Biochemist: The target is a RelE/ParE family toxin of a type II toxin-antitoxin system from Bacteroidota.

Target sequence: MRYKLIIQPEVFEDIQQGIDWYNSRQKGLGKRFFNAVQHEYKTLRVNPGFQVRYDEVKCLPVKKFPYMIHYYINEESKTVVIMGVINTYLNPSIWEKRTGKIN

Starting antibody Fv, numbered sequentially along each chain: VH: EVKLVESGGGLVQPGGSRKLSCAASGFDFDLYNMAWVRQAPGKGPEWVAFILGVSDQPYYADTVTGRFTISRENAKNTLYLEMSSLRSEDTAMYYCARGDFDSFLSRILDYWGQGTSVTVSS VL: DVVMTQTPLSLPVSLGDQASISCRSSQSLNKSRGRRSLHWYLQKPGQSPKLLIYKVSNRFSGVPDRFSGSGSGTDFTLKISRVEAEDLGVYFCSQNKDFRATFGGGTKLEIK

Here is the predicted structure of the unmutated complex.
């Protein structure tokens, strides 16, 4: 069974910032980053795990990049909601502001 | 080689419906955002709808919201546009276009198909 | 919401001439960090538009270096240093943000 995937507006900025940063380091590296994120989205549509707590925000590392995908699962609608694509070394307070939106 | 081939256009009466298809090849379709763009005779292009690759999240121009539905079948490498309640101002060449991955927010359209014509007249 | 205005509407040239096409946006495209930027497309007769320049000044793959883009804020320019026959057609500028893209009305580059 496939889950519906919903990407919140803040995540578009996260992805673009990552693309821009990696392209500034090496031509084509932004594409590798974007593809890595999109591959993780495919995994989440098929096997996002299980939502144990209503307010639980789950994390999935982006392979080969120091980024985490933050998400939760709405089991009623079979929907995975992407909350962030965030560099592992960012200030936790930014992440906490976004997770407050689910409660 | 990136290839996008539209089909399903034609003559339709006002208030009618039509479903356009775009067959994609030469790239990993489900990794790319896709768009429909239309161009009325003698005018510049007008973006109609956009759909994200893996998430299938759709976005629409105000001029078509509620009347058009963009969708995709990633397993078939096919993009669709279902049009309903068609009006004369919807008369245009309809192009399928691929979104550039580097500019997720800016929706740069790096490859376009040849287009399929939709004419809405009585 | 963002209106793109191109001038001139028609630009007659001789082969080998330098050509300059202007695009003005109704809102500033500065400070977008690449999220809102200006792109150029060429549509040859009977063909669909093809991407030419993206993010103001970057040439797309296969685009000759006689094409250059410049500008900032609300005013943008596409220059062709020596016009060739394959350059004839209609040029469109575009900008986009999150869920909207808007295009200019076009500039037809044609032989005098």
């Amino acid at each position: 069974m496939r889950y519906k995937l919903i990407i919140q507006p803040e995540v578009f900025e996260d992805i673009q910032q990552g693309i821009d940063w990696y392209n500034s380091r090496q031509k084509g590296l932004g594409k590798r980053f974007f593809n890595a994120v999109q591959h993780e989205y495919k995994t989440l549509r098929v096997n996002p795990g299980f939502q144990v707590r209503y307010d639980e925000v789950k994390c999935l590392p982006v392979k080969k990049f120091p980024y985490m995908i933050h998400y939760y699962i709405n089991e009623e609608s079979k929907t995975v909601v992407i909350m962030g694509v965030i560099n592992t070394y960012l200030n936790p307070s930014i992440w906490e502001k976004r997770t407050g939106k689910i409660n | 080689e990136v290839k996008l081939v539209e089909s399903g256009g034609g003559l339709v009466q006002p208030g009618g419906s039509r479903k356009l298809s775009c067959a994609a090849s030469g790239f990993d379709f489900d990794l790319y955002n896709m768009a429909w763009v239309r161009q009325a005779p003698g005018k510049g292009p007008e973006w109609v709808a956009f759909i994200l690759g893996v998430s299938d999240q759709p976005y629409y121009a105000d001029t078509v919201t509620g009347r058009f539905t963009i969708s995709r079948e990633n397993a078939k490498n096919t993009l669709y546009l279902e049009m309903s309640s068609l009006r004369s101002e919807d008369t245009a060449m309809y192009y399928c276009a691929r979104g550039d991955f580097d500019s997720f927010l800016s929706r740069i359209l790096d490859y376009w198909g040849q287009g399929t014509s939709v004419t809405v007249s009585s | 919401d963002v209106v793109m205005t191109q001038t001139p509407l028609s630009l007659p040239v001789s082969l080998g001439d330098q050509a300059s096409i202007s695009c003005r946006s109704s809102q500033s495209l500065n400070k977008s960090r690449g999220r809102r930027s200006l792109h150029w497309y060429l549509q040859k007769p009977g063909q669909s538009p093809k991407l030419l320049i993206y993010k103001v000044s970057n040439r797309f793959s296969g685009v000759p270096d006689r094409f250059s883009g410049s500008g900032s804020g609300t005013d943008f320019t596409l220059k062709i240093s020596r016009v060739e026959a394959e350059d004839l057609g209609v040029y469109f500028c575009s900008q986009n943000k999150d869920f909207r893209a808007t295009f200019g009305g076009g500039t037809k580059l044609e032989i005098k």

Structural biologist: Every structure and binding outcome here is predicted, and none is measured.

Biochemist: The first round is HC D102→N, in CDR-H3, where the backbone hydrogen-bonds to target Q16. What happens?

Structural biologist: Computed binding holds steady, so the parent sequence stays. Asparagine keeps that bond, though HC Y32 loses one to target K31. The charge at 102 seems dispensable.

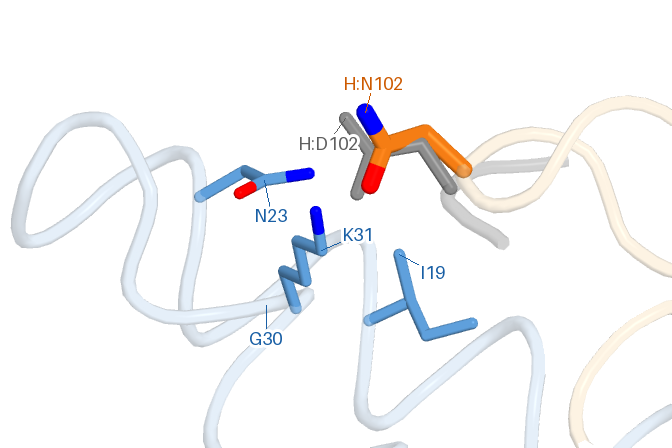
HC D102→N near target I19, N23 and K31, with the old side chain gray, the new one orange and target residues blue. Throughout, dashed lines are the polar contacts of just the one model drawn; the text counts only contacts that most of the models share.

Biochemist: Next is HC L31→Y + HC D102→E. The CDR-H1 leucine rests against target Q38, and D102 has its backbone bond.

Structural biologist: Computed binding goes up, and this becomes the parent sequence. Tyrosine spreads along the target helix over N35, Q38, H39 and K42, while glutamate adds a hydrogen bond to target N23. Longer reach may help at either position.

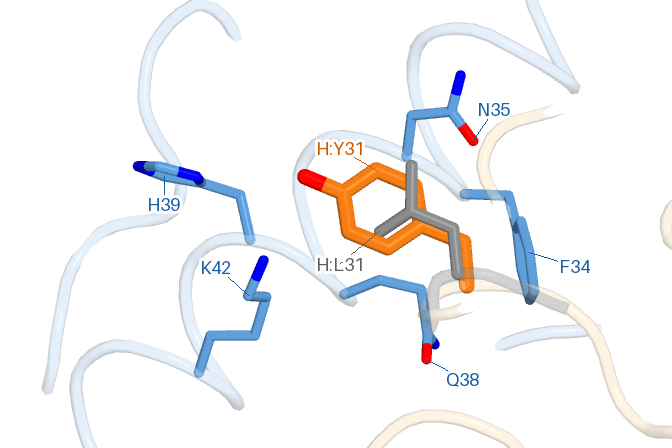
HC L31→Y beside target N35, Q38, H39 and K42.

Biochemist: What about HC F101→D + HC L105→Y? In CDR-H3, F101 lies against target K31 and F34. L105 touches target F12, E13 and Q16, with a backbone bond to Q16.

Structural biologist: Computed binding is level, and neither is kept. Aspartate trades the F34 contact for a salt bridge to K31. Tyrosine keeps leucine's neighbours but bonds to the E13 backbone instead of Q16. Gains and losses may cancel.

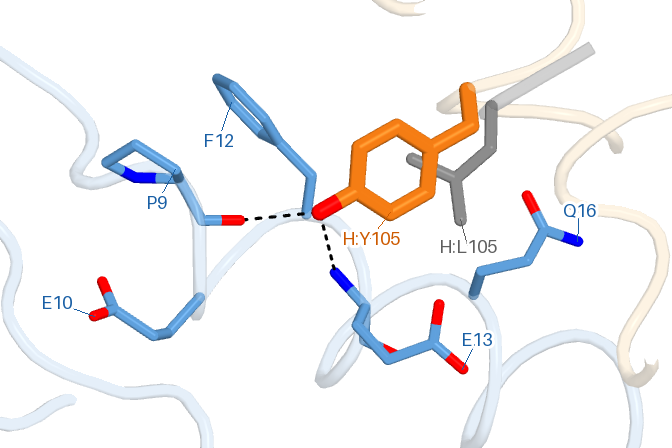
HC L105→Y beside target F12, E13 and Q16.

Biochemist: And HC Y59→R + HC F101→D? Y59, in CDR-H2, only grazes target F12, while F101 has the same contacts as before.

Structural biologist: Computed binding goes down, with no reliable pose to inspect, so we discard both. D101 is tolerated in the previous pairing, which casts suspicion on arginine near the hydrophobic F12 without isolating it.

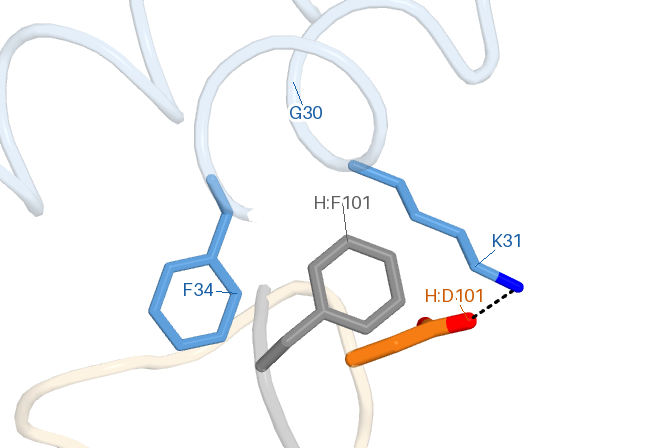
HC F101→D with target G30, K31 and F34.

Biochemist: Now HC V54→W + HC S55→W, in CDR-H2. Valine nestles against target Q38, Y41 and K42, its backbone bonded to R45. Serine meets target L5 and I7.

Structural biologist: Computed binding drops sharply, and the parent sequence stands. The model cannot place the antibody with confidence. Two indole rings probably overfill this spot between the target's helix and strand.

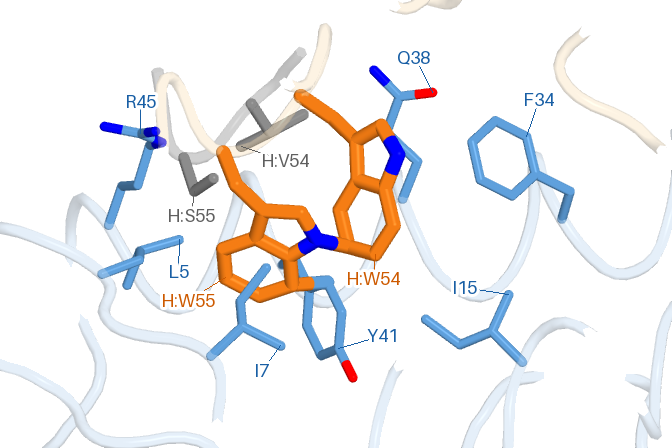
HC V54→W + HC S55→W amid target L5, I7, Q38, Y41 and R45.

Biochemist: How about HC S55→N + LC R35→I? Serine sits by target L5 and I7, and the CDR-L1 arginine forms a salt bridge with target E13.

Structural biologist: That brings a steep fall in computed binding, so both are dropped. The pose is uncertain. Asparagine may crowd the strand, or isoleucine may suit the light-chain loop poorly.

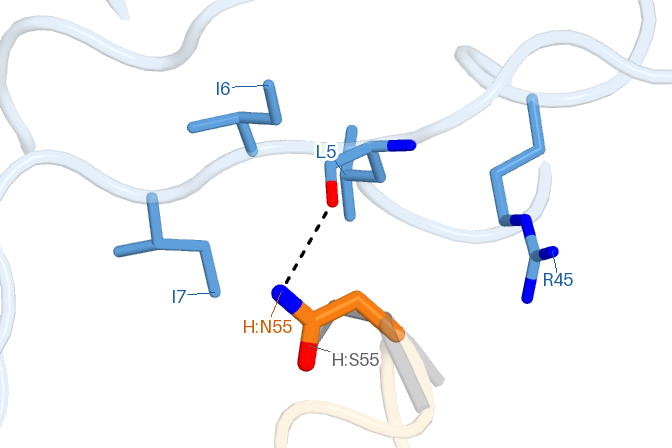
HC S55→N near target L5, I6, I7 and R45.

Biochemist: Then HC Q57→V + LC F99→L. The CDR-H2 glutamine touches target I6 and hydrogen-bonds to the I7 backbone. F99, in CDR-L3, contacts target F12.

Structural biologist: Down goes computed binding, and we keep neither. Leucine still meets F12, but valine shifts to target L5 and cannot make glutamine's bond. HC S55 finds new partners, while HC D30 loses its salt bridge to target K42. Losing the strand anchor plausibly shifts the fit.

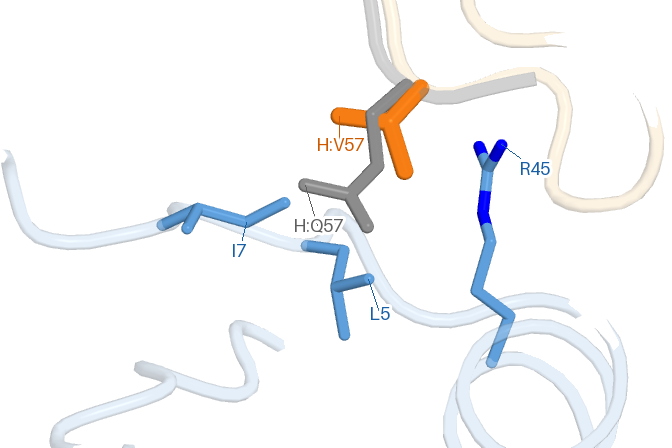
HC Q57→V near target L5, I7 and R45, with the old binder laid onto the new pose.

Biochemist: What of HC F104→N + HC L105→W? F104 leans on target F12 and F34, L105 on F12, E13 and Q16, and both backbones bond to Q16.

Structural biologist: Computed binding hardly moves, leaving the parent sequence in place. Asparagine keeps those contacts, adds target I15 and bonds to the F12 backbone. Tryptophan covers the same residues but loses the Q16 bond. An aromatic at 104 appears optional, at least beside tryptophan.

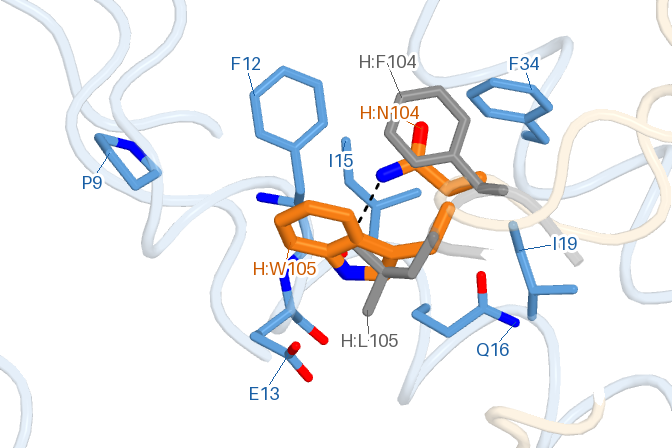
HC F104→N + HC L105→W beside target F12, E13, I15, Q16 and F34.

Biochemist: Take HC F104→Y + LC R35→Q, replacing that same phenylalanine and the arginine paired with target E13.

Structural biologist: Computed binding rises, and both carry forward. Tyrosine retains phenylalanine's contacts and adds target I15, while glutamine makes no lasting contact. Fuller coverage of the hydrophobic patch may help, though the mutations aren't separated. The E13 salt bridge looks expendable.

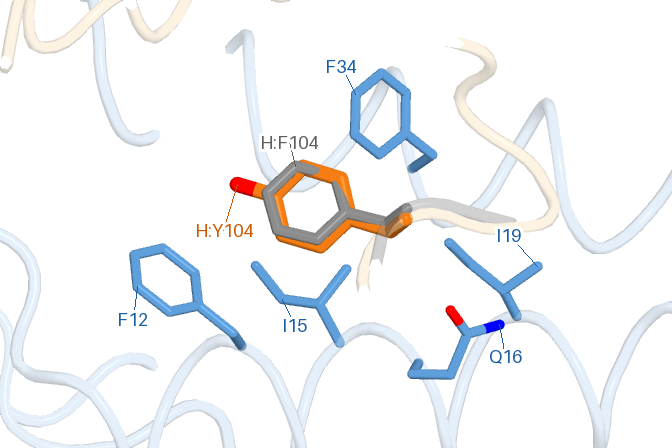
HC F104→Y against target F12, I15, Q16 and F34.

Biochemist: And LC R33→N alone? This CDR-L1 arginine has no stable target contact in the parent sequence.

Structural biologist: Computed binding is essentially unchanged, so arginine stays. Asparagine just brushes target E13, suggesting a peripheral position.

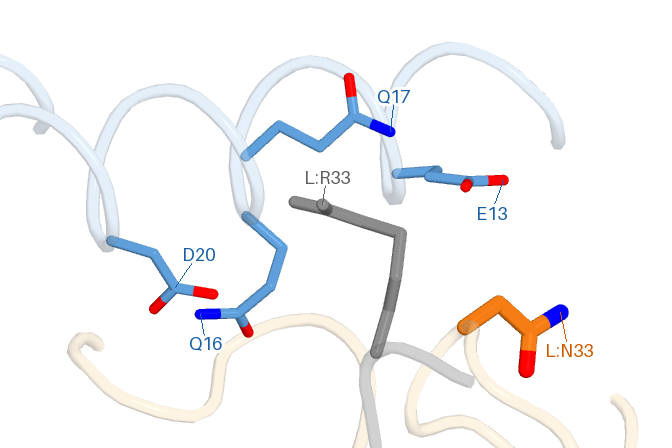
LC R33→N near target E13, Q16, Q17 and D20.

Biochemist: Next, HC V54→K + HC S55→T. Valine now contacts target Y41, K42 and R45, keeping its backbone bond, and serine still meets L5 and I7.

Structural biologist: Computed binding plunges, and the pair is set aside. No dependable pose emerges. Lysine would face the positive K42 and R45, and threonine adds a branch where room may be scarce. Every pairing that enlarges S55 has fared badly.

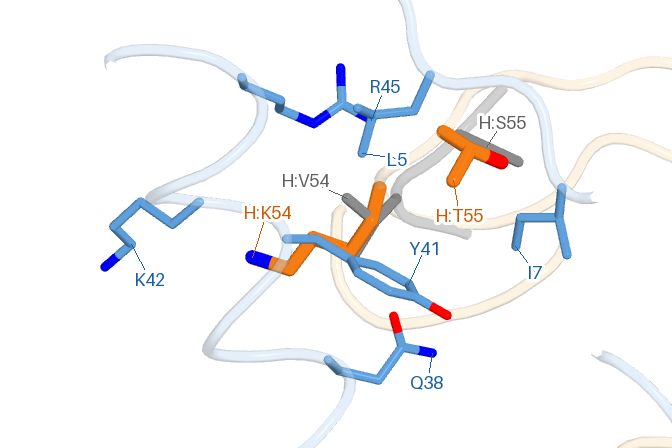
HC V54→K + HC S55→T among target L5, I7, Y41, K42 and R45.

Biochemist: What does HC Y31→D + LC R33→N do? Tyrosine lies on target N35 and Q38, and arginine has no regular partner.

Structural biologist: It sends computed binding down, so we retain the parent sequence. Aspartate only skims target F34, Q38 and K42, and asparagine skims E13 and Q17. Since LC R33→N alone is neutral, losing the tyrosine ring is the likely cause.

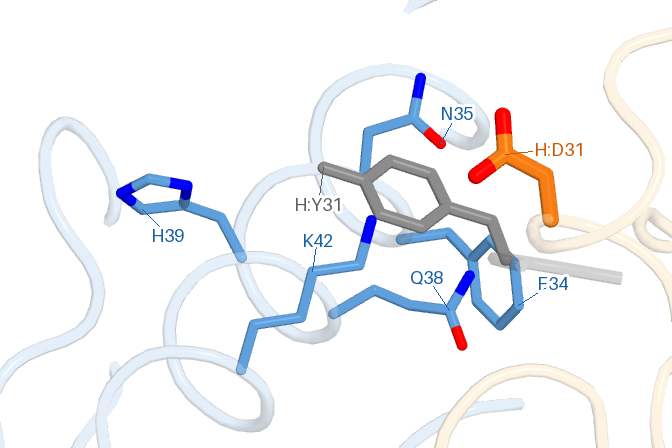
HC Y31→D near target N35, Q38 and K42.

Biochemist: Now HC L52→V, at a CDR-H2 position touching target F12.

Structural biologist: Computed binding goes up, giving a new parent sequence. Valine still touches F12, HC Q57 gains contact with target I7, and the HC Y31 backbone bonds to target Q38. The smaller side chain may let the loops settle closer.

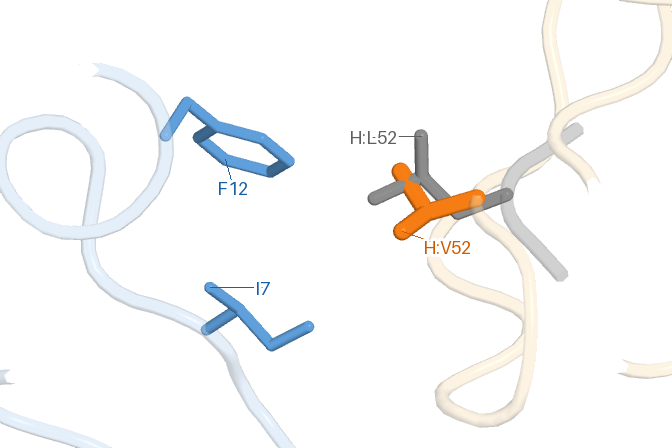
HC L52→V beside target I7 and F12.

Biochemist: And HC N33→I + HC F101→V? N33, in CDR-H1, has no persistent target contact, while F101 meets target K31 and F34.

Structural biologist: Up goes computed binding, and both are adopted. Valine keeps those two partners, and isoleucine stays off the target. HC Y32 regains its bond to target K31, but HC Y31 and V54 shed some contacts. The contacts don't clearly explain the gain.

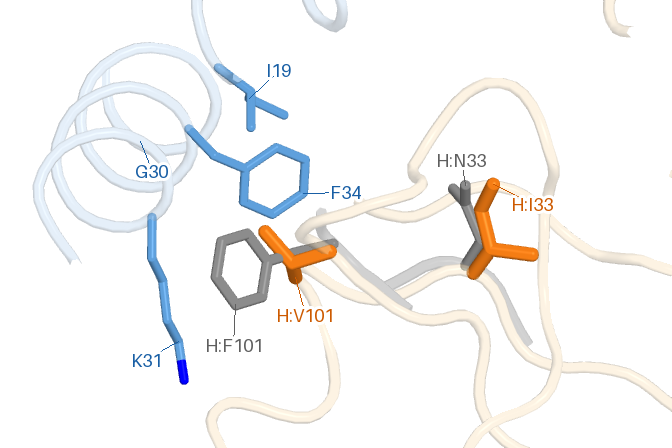
HC F101→V + HC N33→I near target I19, K31 and F34.

Biochemist: How does HC Y31→D + LC N96→S fare? Tyrosine covers target N35 and Q38, and N96, in CDR-L3, makes no consistent contact.

Structural biologist: Computed binding falls a long way, and neither is retained. Aspartate forms a salt bridge with target K42, serine stays clear of the target, and HC Y32 loses its K31 bond. A charge pair seemingly cannot replace the ring's packing, though serine may share responsibility.

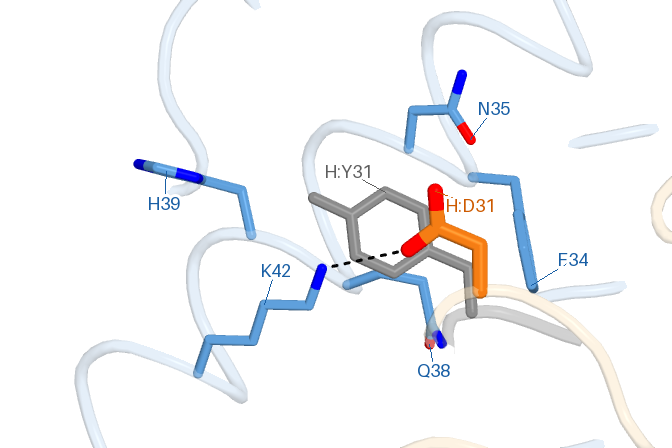
HC Y31→D beside target N35, Q38, H39 and K42.

Biochemist: Then LC N96→G + LC A101→I, two CDR-L3 positions without steady target contacts.

Structural biologist: Computed binding stays about the same, as does the parent sequence. Neither new residue engages the target, which probably explains it, although LC F99 picks up target P9.

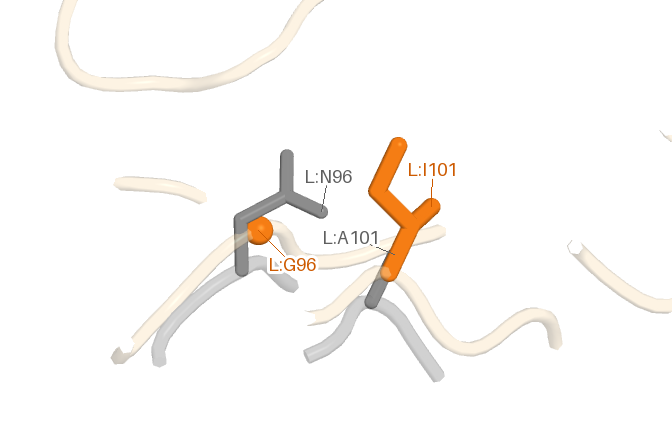
LC N96→G + LC A101→I, with no target residue close enough to draw.

Biochemist: Which design comes out best overall?

Structural biologist: The one carrying HC L31→Y + HC N33→I + HC L52→V + HC F101→V + HC D102→E + HC F104→Y + LC R35→Q. Its computed binding is far above the starting design's, and its interface is confidently predicted.

Final sequence: VH: EVKLVESGGGLVQPGGSRKLSCAASGFDFDYYIMAWVRQAPGKGPEWVAFIVGVSDQPYYADTVTGRFTISRENAKNTLYLEMSSLRSEDTAMYYCARGDVESYLSRILDYWGQGTSVTVSS VL: DVVMTQTPLSLPVSLGDQASISCRSSQSLNKSRGQRSLHWYLQKPGQSPKLLIYKVSNRFSGVPDRFSGSGSGTDFTLKISRVEAEDLGVYFCSQNKDFRATFGGGTKLEIK

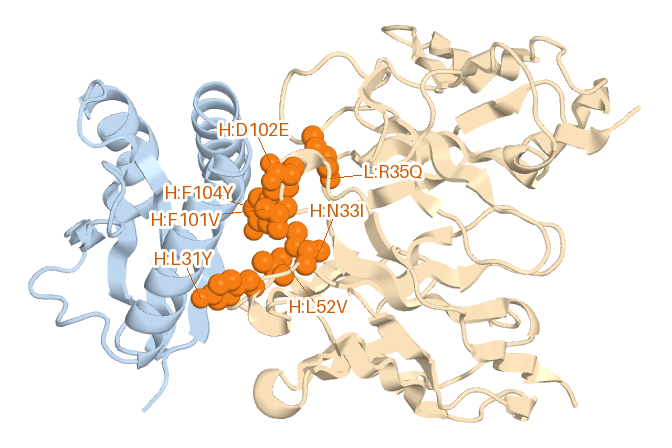
The final complex, with the target pale blue, the binder pale orange and side chains that differ from the start as orange spheres.

Biochemist: So what does this target want from a binder?

Structural biologist: The predictions favor a mainly heavy-chain interface. HC V52, V101, Y104 and L105, with LC F99, supply nonpolar surface around target F12, I15 and F34, and compact side chains suffice at 52 and 101. CDR-H3 backbone bonds hold target Q16, while HC E102 reaches N23. A broad ring at HC 31 covers target N35 and Q38, and HC Y32 bonds to K31.

They also favor keeping HC V54 and S55 small, HC Q57 bonded to the target strand, and HC D30 and D56 paired with target K42 and R45. Light-chain salt bridges to target E13 appear unnecessary. They argue against bulk or positive charge at the CDR-H2 tip and against aspartate at HC 31, though those warnings come from paired mutations.